The target is a putative pre-16S rRNA nuclease from Pseudomonadota.

Target sequence: MPEPAGTLLGIDFGLRTVGLAVGHHLTGSARPLEPIRYRDTDSLMEQLDDVLSQWRPALLVIGLPLGGDGDESDMSRRVRDFASRLAKRHDAIDIRFHDERLTSHAAAEHHASRRQQGRAKRRDAERLDSVAASLILESWMGEHP

Starting minibinder: MILDLEEFLKGFSEEEQRSIVSLVRFFTHDDEDGEITPDDFLDDLDEFLTSNPGKLTPYQKRRLKAIKAAVKKYKEEQ

Predicted structure:
């Protein structure tokens, strides 16, 4: 079995903003990237083209905001539509969903606090909209070691 | 010294090469004007290994340590 190539991208889809994170399978860790702000689907897809060209991830993990009982929500259906459009545009990239109910709020606060100790604190503050994407990606990697 | 990825990677398998390239990118900050040296990479990897011992599987730890050893060997041969 070939070793996975390593780079993963986490995505937190939102109606005006898409959060992004990069991770690596060997570290099991992720960090936030510059989020995408957009007004329409074409603009979003063009910005995603640039991100995917830069990072060339082997895998995308998209957060899926299911309801508390696991049923689809209005937002989870929008996420699936987004993922379908992305898959048609980038058919070589493997796309996986991650149930956002698996990411705890307390764990999110712990991760954000620890990252504030680093050299990139000012840039991390500008990337608050991407913190959720990094937590989604880390949670997925924790379940898929 | 600036890491010349093509020369640095000659002694590794294709699978190892992809893992190393992606791992270097993971540790590199978003300002791509900064270039990473073998010493910078080794420092980042060491800090990661000492800061996260409980989060890594035995497989992940073995692979990261093997990559560390390979980079050190490359550096010593330069």
């Amino acid at each position: 079995m070939p070793e996975p190539a390593g780079t993963l991208l986490g995505i937190d889809f939102g109606l005006r903003t898409v959060g992004l994170a990069v991770g690596h399978h060997l570290t099991g860790s992720a960090r936030p990237l510059e989020p995408i702000r957009y007004r329409d689907t074409d603009s979003l897809m063009e910005q995603l083209d640039d991100v995917l060209s830069q990072w060339r991830p082997a895998l995308l993990v998209i957060g899926l905001p299911l309801g508390g009982d696991g049923d689809e929500s209005d937002m989870s259906r929008r996420v699936r539509d987004f993922a379908s459009r992305l898959a048609k545009r980038h058919d070589a990239i493997d796309i996986r969903f991650h149930d956002e109910r698996l990411t705890s709020h307390a764990a999110a606060e712990h991760h954000a606090s620890r990252r504030q100790q680093g050299r990139a604190k000012r840039r991390d503050a500008e990337r608050l909209d991407s913190v959720a994407a990094s937590l989604i990606l880390e949670s997925w990697m924790g379940e898929h070691p | 010294m600036i890491l010349d990825l093509e020369e640095f990677l000659k002694g590794f398998s294709e699978e190892e090469q992809r893992s190393i390239v992606s791992l270097v990118r993971f540790f590199t900050h978003d300002d791509e004007d900064g270039e990473i040296t073998p010493d910078d990479f080794l420092d980042d990897l060491d800090e990661f290994l000492t800061s996260n011992p409980g989060k890594l599987t035995p497989y992940q730890k073995r692979r990261l340590k093997a990559i560390k050893a390979a980079v050190k060997k490359y550096k010593e041969e330069q």

Every structure and outcome here reflects how a prediction model sees the interface, and none was measured in a lab.

Q: What happens when the binder changes from K to R at position 55?

A: The candidate performs about the same in silico, so the starting sequence remains the working design. K55, in a loop, has no stable contact with the target. Arginine hydrogen-bonds to the backbone of target G28 but also sits near the positive target R114, so the gain and the repulsion may cancel.

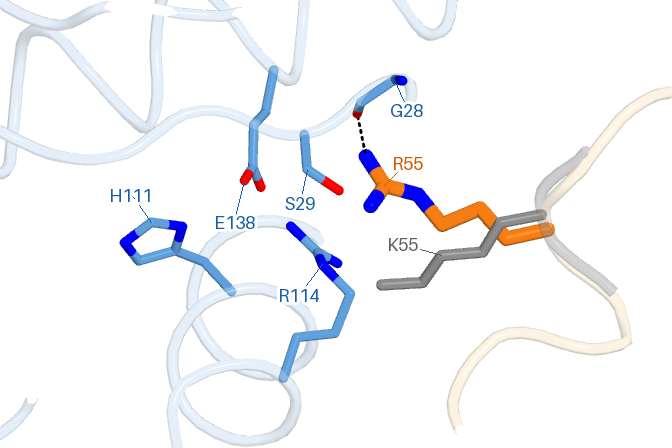
K to R at position 55 near target G28 and R114, with the old side chain in gray, the new one in orange and target residues in blue. Here and below, any dashes link polar atoms that lie close in one sampled model; some don't hold up in repeat predictions, and the text doesn't count them.

Q: How about Q to I at position 60?

A: It underperforms badly in silico and is dropped. From helix 4, binder Q60 hydrogen-bonds to the backbone of target H25 and rests against target L26. With isoleucine, the model cannot place the binder reliably. A hydrocarbon side chain cannot make that hydrogen bond, which is a likely cause.

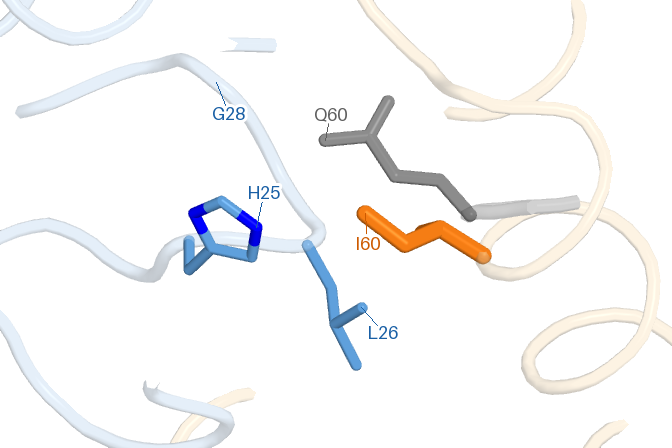
Q to I at position 60, with target H25, L26 and G28.

Q: What does F to Y at position 26 do?

A: The result is a tie, and the working design keeps phenylalanine. Binder F26, in helix 2, lies against target G23, H24, T27 and S29, with a backbone hydrogen bond to R31. Tyrosine preserves all this, reaches target V22 and hydrogen-bonds to the backbone of target S29, while binder Y59 meets target E3. The site seems to accept a hydroxyl without rewarding it.

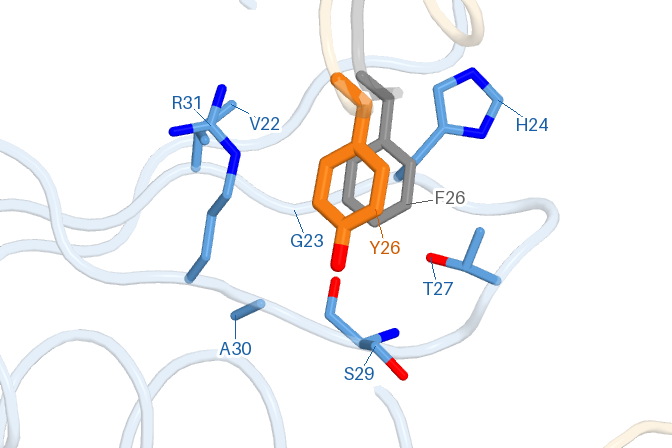
F to Y at position 26, among target V22, G23, H24, T27, S29, A30 and R31.

Q: And E to L at position 15?

A: Little changes in silico, and the mutation is not kept. Binder E15, in helix 2, sits near the similarly charged target E3. Leucine removes that pairing but makes no lasting contact itself, while binder R18 gains a hydrogen bond to the backbone of E3. The repulsion apparently costs little.

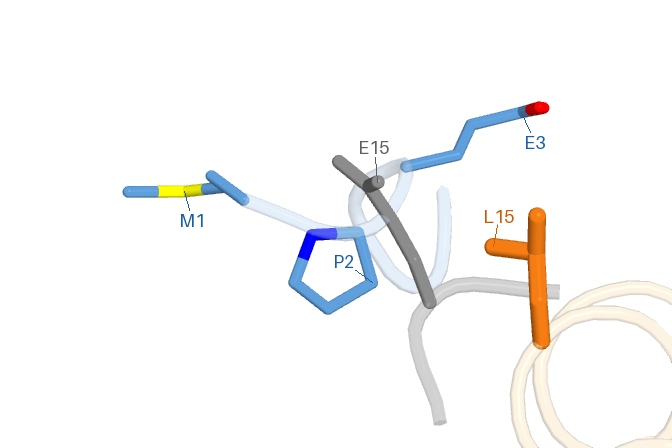
E to L at position 15, with target M1, P2 and E3.

Q: How does L to F at position 23 fare?

A: This candidate underperforms by a wide margin and is discarded. Binder L23, in helix 2, presses against target H24 and hydrogen-bonds to it through its own backbone. Phenylalanine leaves the binder's position uncertain, perhaps because the larger, rigid ring does not fit where leucine does.

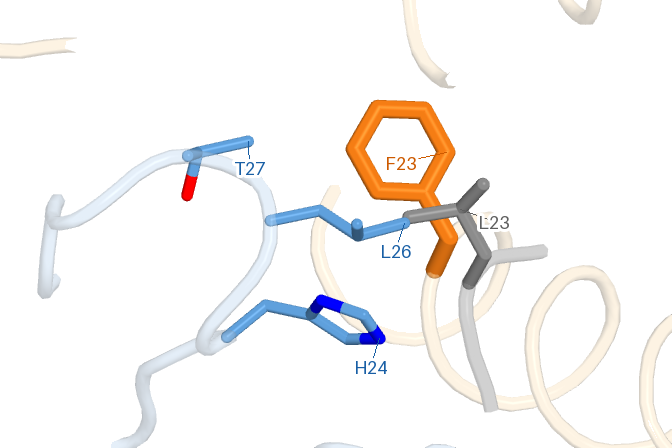
L to F at position 23, beside target H24, L26 and T27.

Q: What follows from R to W at position 25?

A: It underperforms in silico, so arginine stays. Binder R25, also in helix 2, lies against target W55, and the tryptophan version yields no dependable complex. Two aromatic rings can stack well, but this spot may need the flexibility or charge of arginine.

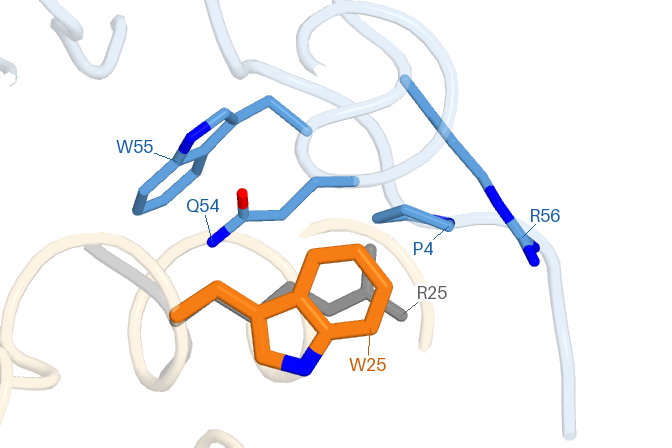
R to W at position 25, with target P4, Q54, W55 and R56.

Q: What about T to I at position 28?

A: The two designs come out level, and the working design stands. Binder T28, at the end of helix 2, makes a backbone hydrogen bond to target R31, whereas isoleucine has no consistent contact. That particular bond appears dispensable.

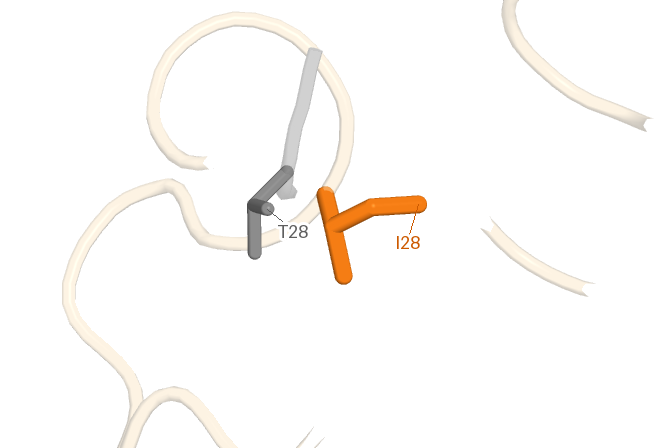
T to I at position 28, with no target residue near enough to be drawn.

Q: Where does R to Y at position 63 lead?

A: The candidate underperforms and is set aside. Binder R63, in helix 4, leans on target L26, and with tyrosine the model finds no convincing arrangement. Tyrosine offers nonpolar surface, but it lacks the long, flexible, positively charged chain that may matter here.

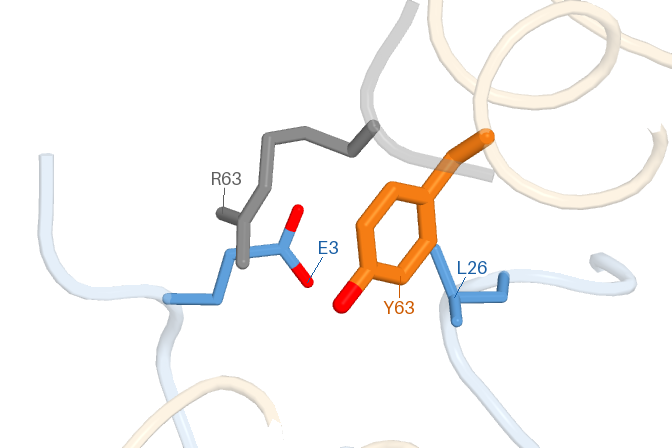
R to Y at position 63, with target E3 and L26.

Q: What is the effect of H to Q at position 29?

A: In silico it underperforms the working design, which keeps histidine. Binder H29, in the loop after helix 2, only grazes target R31, yet glutamine leaves the complex poorly defined. So faint a contact does not explain the loss.

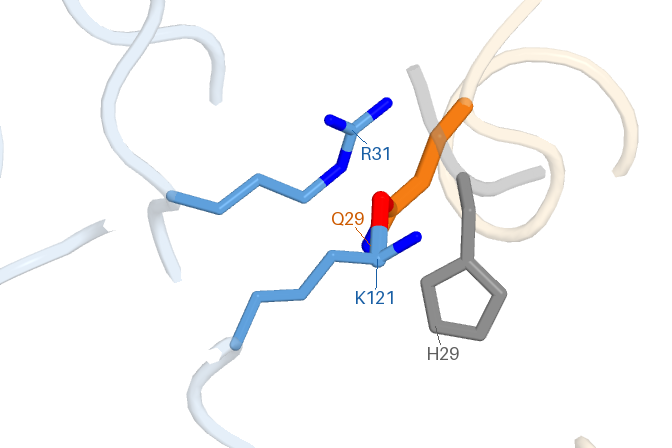
H to Q at position 29, near target R31 and K121.

Q: What comes of E to S at position 32?

A: Performance is essentially unchanged, and the mutation is left behind. Neither side chain holds a contact with the target from this loop position. Elsewhere, binder L5 meets target M1, binder Q17 meets target P2, and the backbones of binder R18 and target A5 form a hydrogen bond, all without a clear benefit.

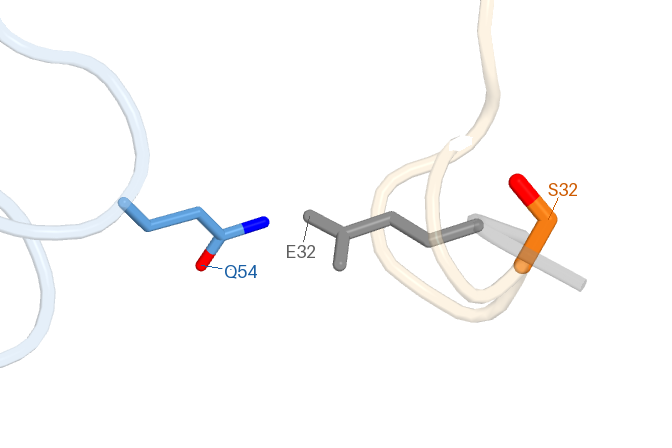
E to S at position 32, with target Q54.

Q: How does the binder respond to R to G at position 18?

A: The candidate outperforms in silico and becomes the working design. Binder R18, in helix 2, only brushes target A5, while glycine forms a backbone-to-backbone hydrogen bond with it. Binder L5 now touches target M1, and binder L9 and Q17 touch target P2. Removing a long side chain may let the target's N-terminal tail settle closer. Similar contacts brought no gain in the previous candidate, however, so they are probably only part of the reason.

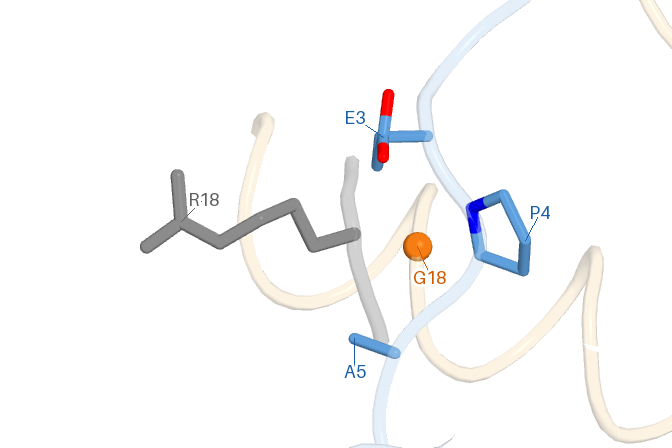
R to G at position 18, beside target E3, P4 and A5.

Q: With G18 in place, what does D to G at position 31 do?

A: It roughly matches the working design and is not adopted. Binder D31, in a loop, forms a salt bridge with target R123, whereas glycine just skims target Q54 and W55. Binder F27 also loses touch with target T27, and binder H29 with target A120 and R123. These contacts seem to contribute little.

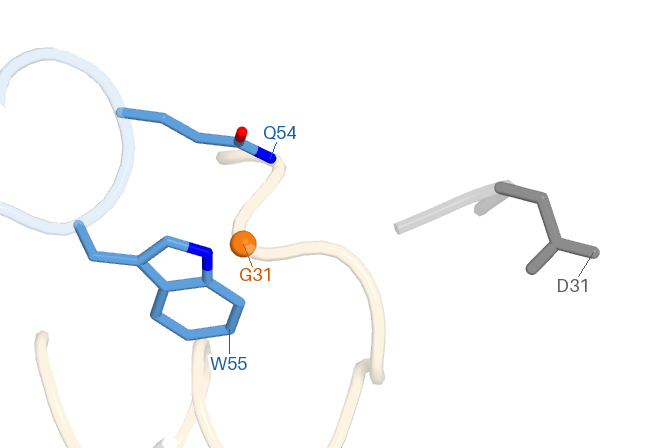
D to G at position 31, with the old binder laid onto the new pose, near target Q54 and W55.

Q: How about Q to L at position 60?

A: It underperforms severely, and glutamine stays. The binder no longer has a trustworthy placement, where Q60 provides a hydrogen bond to the backbone of target H25 and contact with L26. Leucine and isoleucine differ in shape but are both nonpolar, which points to the missing amide as the problem.

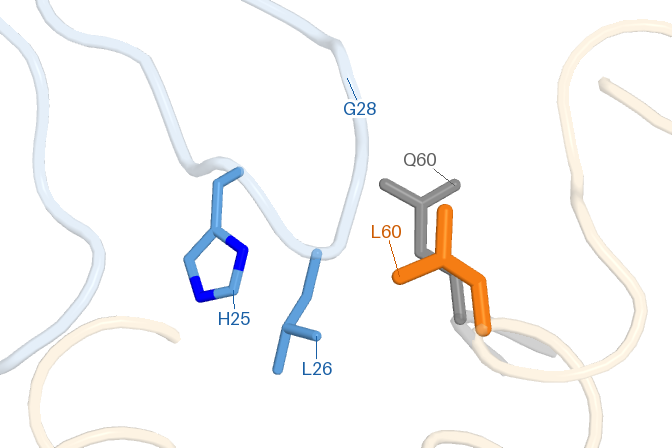
Q to L at position 60, with target H25, L26 and G28.

Q: And R to L at position 63?

A: This one underperforms heavily in silico and is rejected. Binder R63 rests on target L26, so leucine might seem a natural partner, but the model cannot settle on a complex. Together with the tyrosine result, this suggests that nonpolar surface cannot replace the reach or charge of arginine.

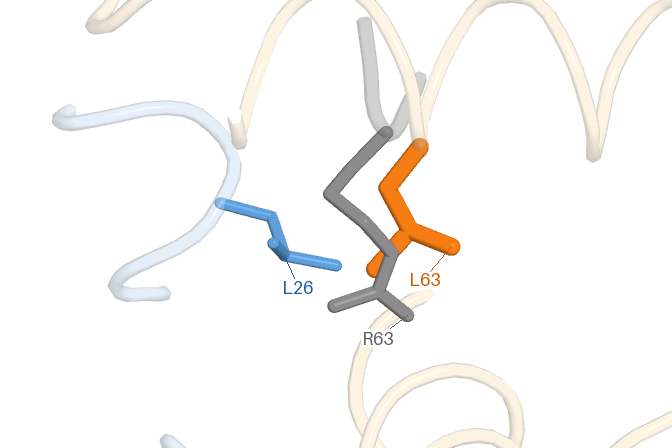
R to L at position 63, next to target L26.

Q: What happens with F to Y at position 48?

A: It outperforms by a large margin and becomes the working design, carrying G18 along. From helix 3, either ring lies against target T27 and S29. The differences arise around target R31, which gains packing from binder F26, a backbone hydrogen bond from binder F27 and a hydrogen bond from binder H29, while losing its backbone bond from binder R25. Binder F27 also leaves target T27, and binder H29 leaves target A120. The hydroxyl has no evident bonding partner, so it may act indirectly, by adjusting how the binder sits.

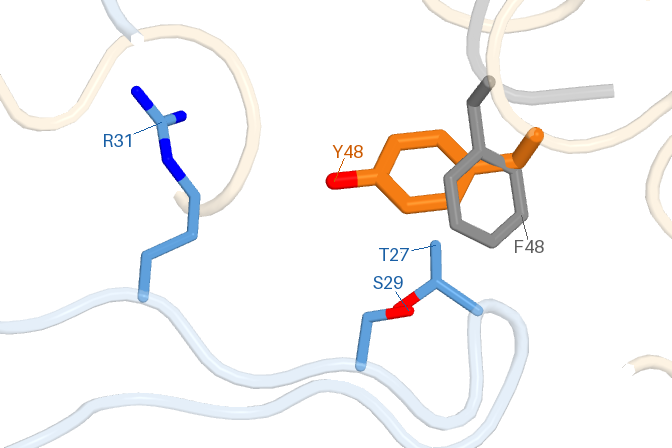
F to Y at position 48, with target T27, S29 and R31.

Q: How does F to L at position 26 compare?

A: The candidate underperforms sharply and goes no further. In the working design, binder F26 nestles among target V22, G23, H24, T27, S29, A30 and R31, with its backbone bonded to R31. Leucine gives no credible docking. Since tyrosine is tolerated, this site probably needs a broad aromatic ring to fill it.

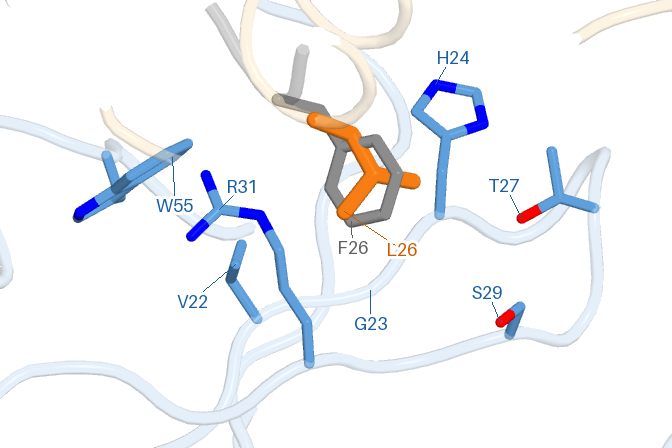
F to L at position 26, among target V22, G23, H24, T27, S29, R31 and W55.

Q: What does S to D at position 19 bring?

A: It draws level in silico, so serine remains. Binder S19, in helix 2, hydrogen-bonds to target H25 and, through its backbone, to target H24. Aspartate keeps both bonds and adds packing against target H25 and L26. Binder S22 meanwhile shifts its hydrogen bond from the backbone of target A5 to that of G6, which it also touches. Either small polar residue seems to serve.

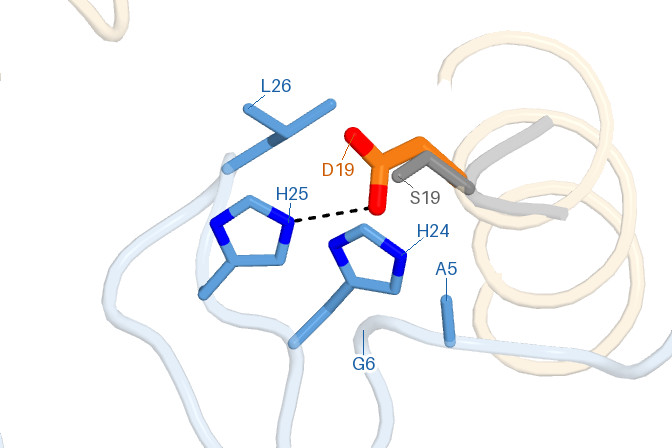
S to D at position 19, with target A5, G6, H24, H25 and L26.

Q: What about H to V at position 29?

A: Valine outperforms in silico and joins G18 and Y48 in the working design. Binder H29 by now hydrogen-bonds to target R31 and lies against R31 and W55. Valine gives up the bond but keeps the packing, and binder D40 gains contact with target R119. A compact nonpolar group may suit the indole of W55 and the stem of R31 better than a polar one. That would fit the glutamine result, though glutamine was tried in an earlier design.

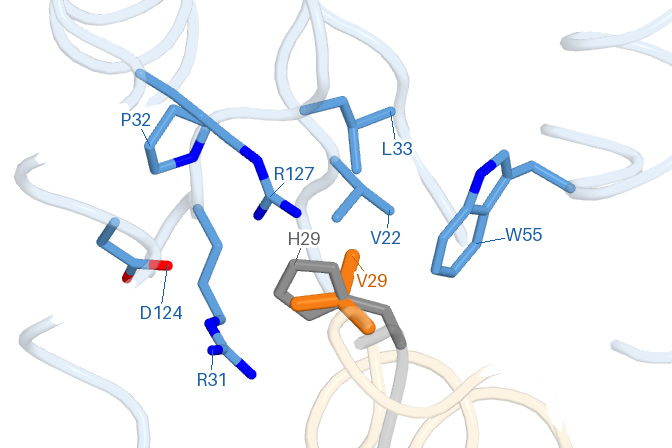
H to V at position 29, with target R31, W55 and their neighbours.

Q: What is the outcome of R to K at position 63?

A: It performs on a par with the working design, which keeps arginine. Lysine rests on target L26 just as arginine does, although binder D40 and D44 lose their contact and salt bridge, respectively, with target R119. Unlike tyrosine and leucine, lysine is long, flexible and positive, which supports the idea that this position needs such a chain.

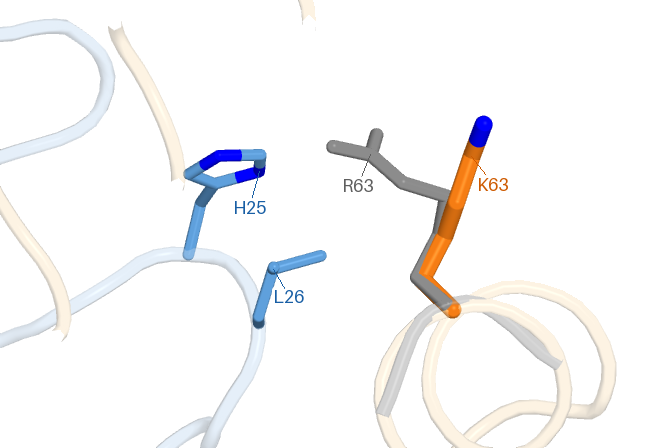
R to K at position 63, beside target H25 and L26.

The best design overall combines R to G at position 18, H to V at position 29 and F to Y at position 48. It far outperforms the start in silico, and its interface is predicted with confidence.

Final minibinder: MILDLEEFLKGFSEEEQGSIVSLVRFFTVDDEDGEITPDDFLDDLDEYLTSNPGKLTPYQKRRLKAIKAAVKKYKEEQ

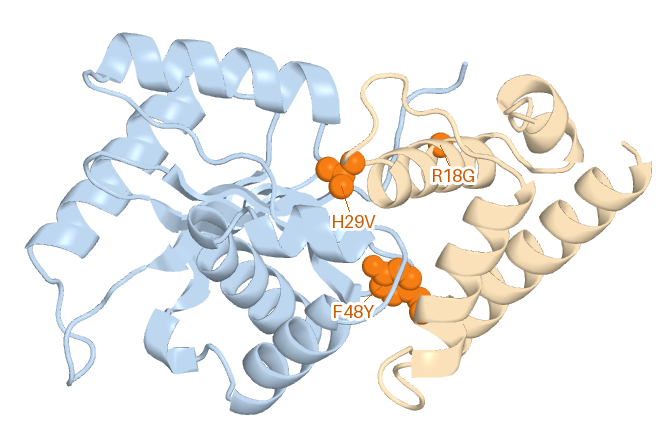
The whole final complex, with the target in pale blue, the binder in pale orange and the side chains that differ from the start as orange spheres.

So what does this target want from a binder? The predictions favor an interface centred on the target's strand and loop from V22 to R31. Binder helix 2 supplies an aromatic ring, F or Y, at position 26, leucine at 23 against target H24, and a small polar residue at 19 to bond with target H25. Helix 4 meets the same loop with glutamine at 60, bonded to the backbone of target H25, and arginine or lysine at 63 against target L26. In helix 3, tyrosine is strongly preferred to phenylalanine at 48, over target T27 and S29.

Around that centre, the predictions favor glycine at binder position 18 beside the target's N-terminal tail, arginine at 25 against target W55, and valine at 29 against target R31 and W55. Binder D30 and D44 form salt bridges with target arginines in the final model, but D30 is never varied and the D44 bridge can disappear at no clear cost.

The predictions argue against aliphatic replacements at binder position 60, leucine or tyrosine at 63, leucine at 26, phenylalanine at 23, tryptophan at 25 and glutamine at 29. The mutations tried at 15, 28, 31, 32 and 55 make little difference, and an extra modelled contact alone is no assurance of a better design.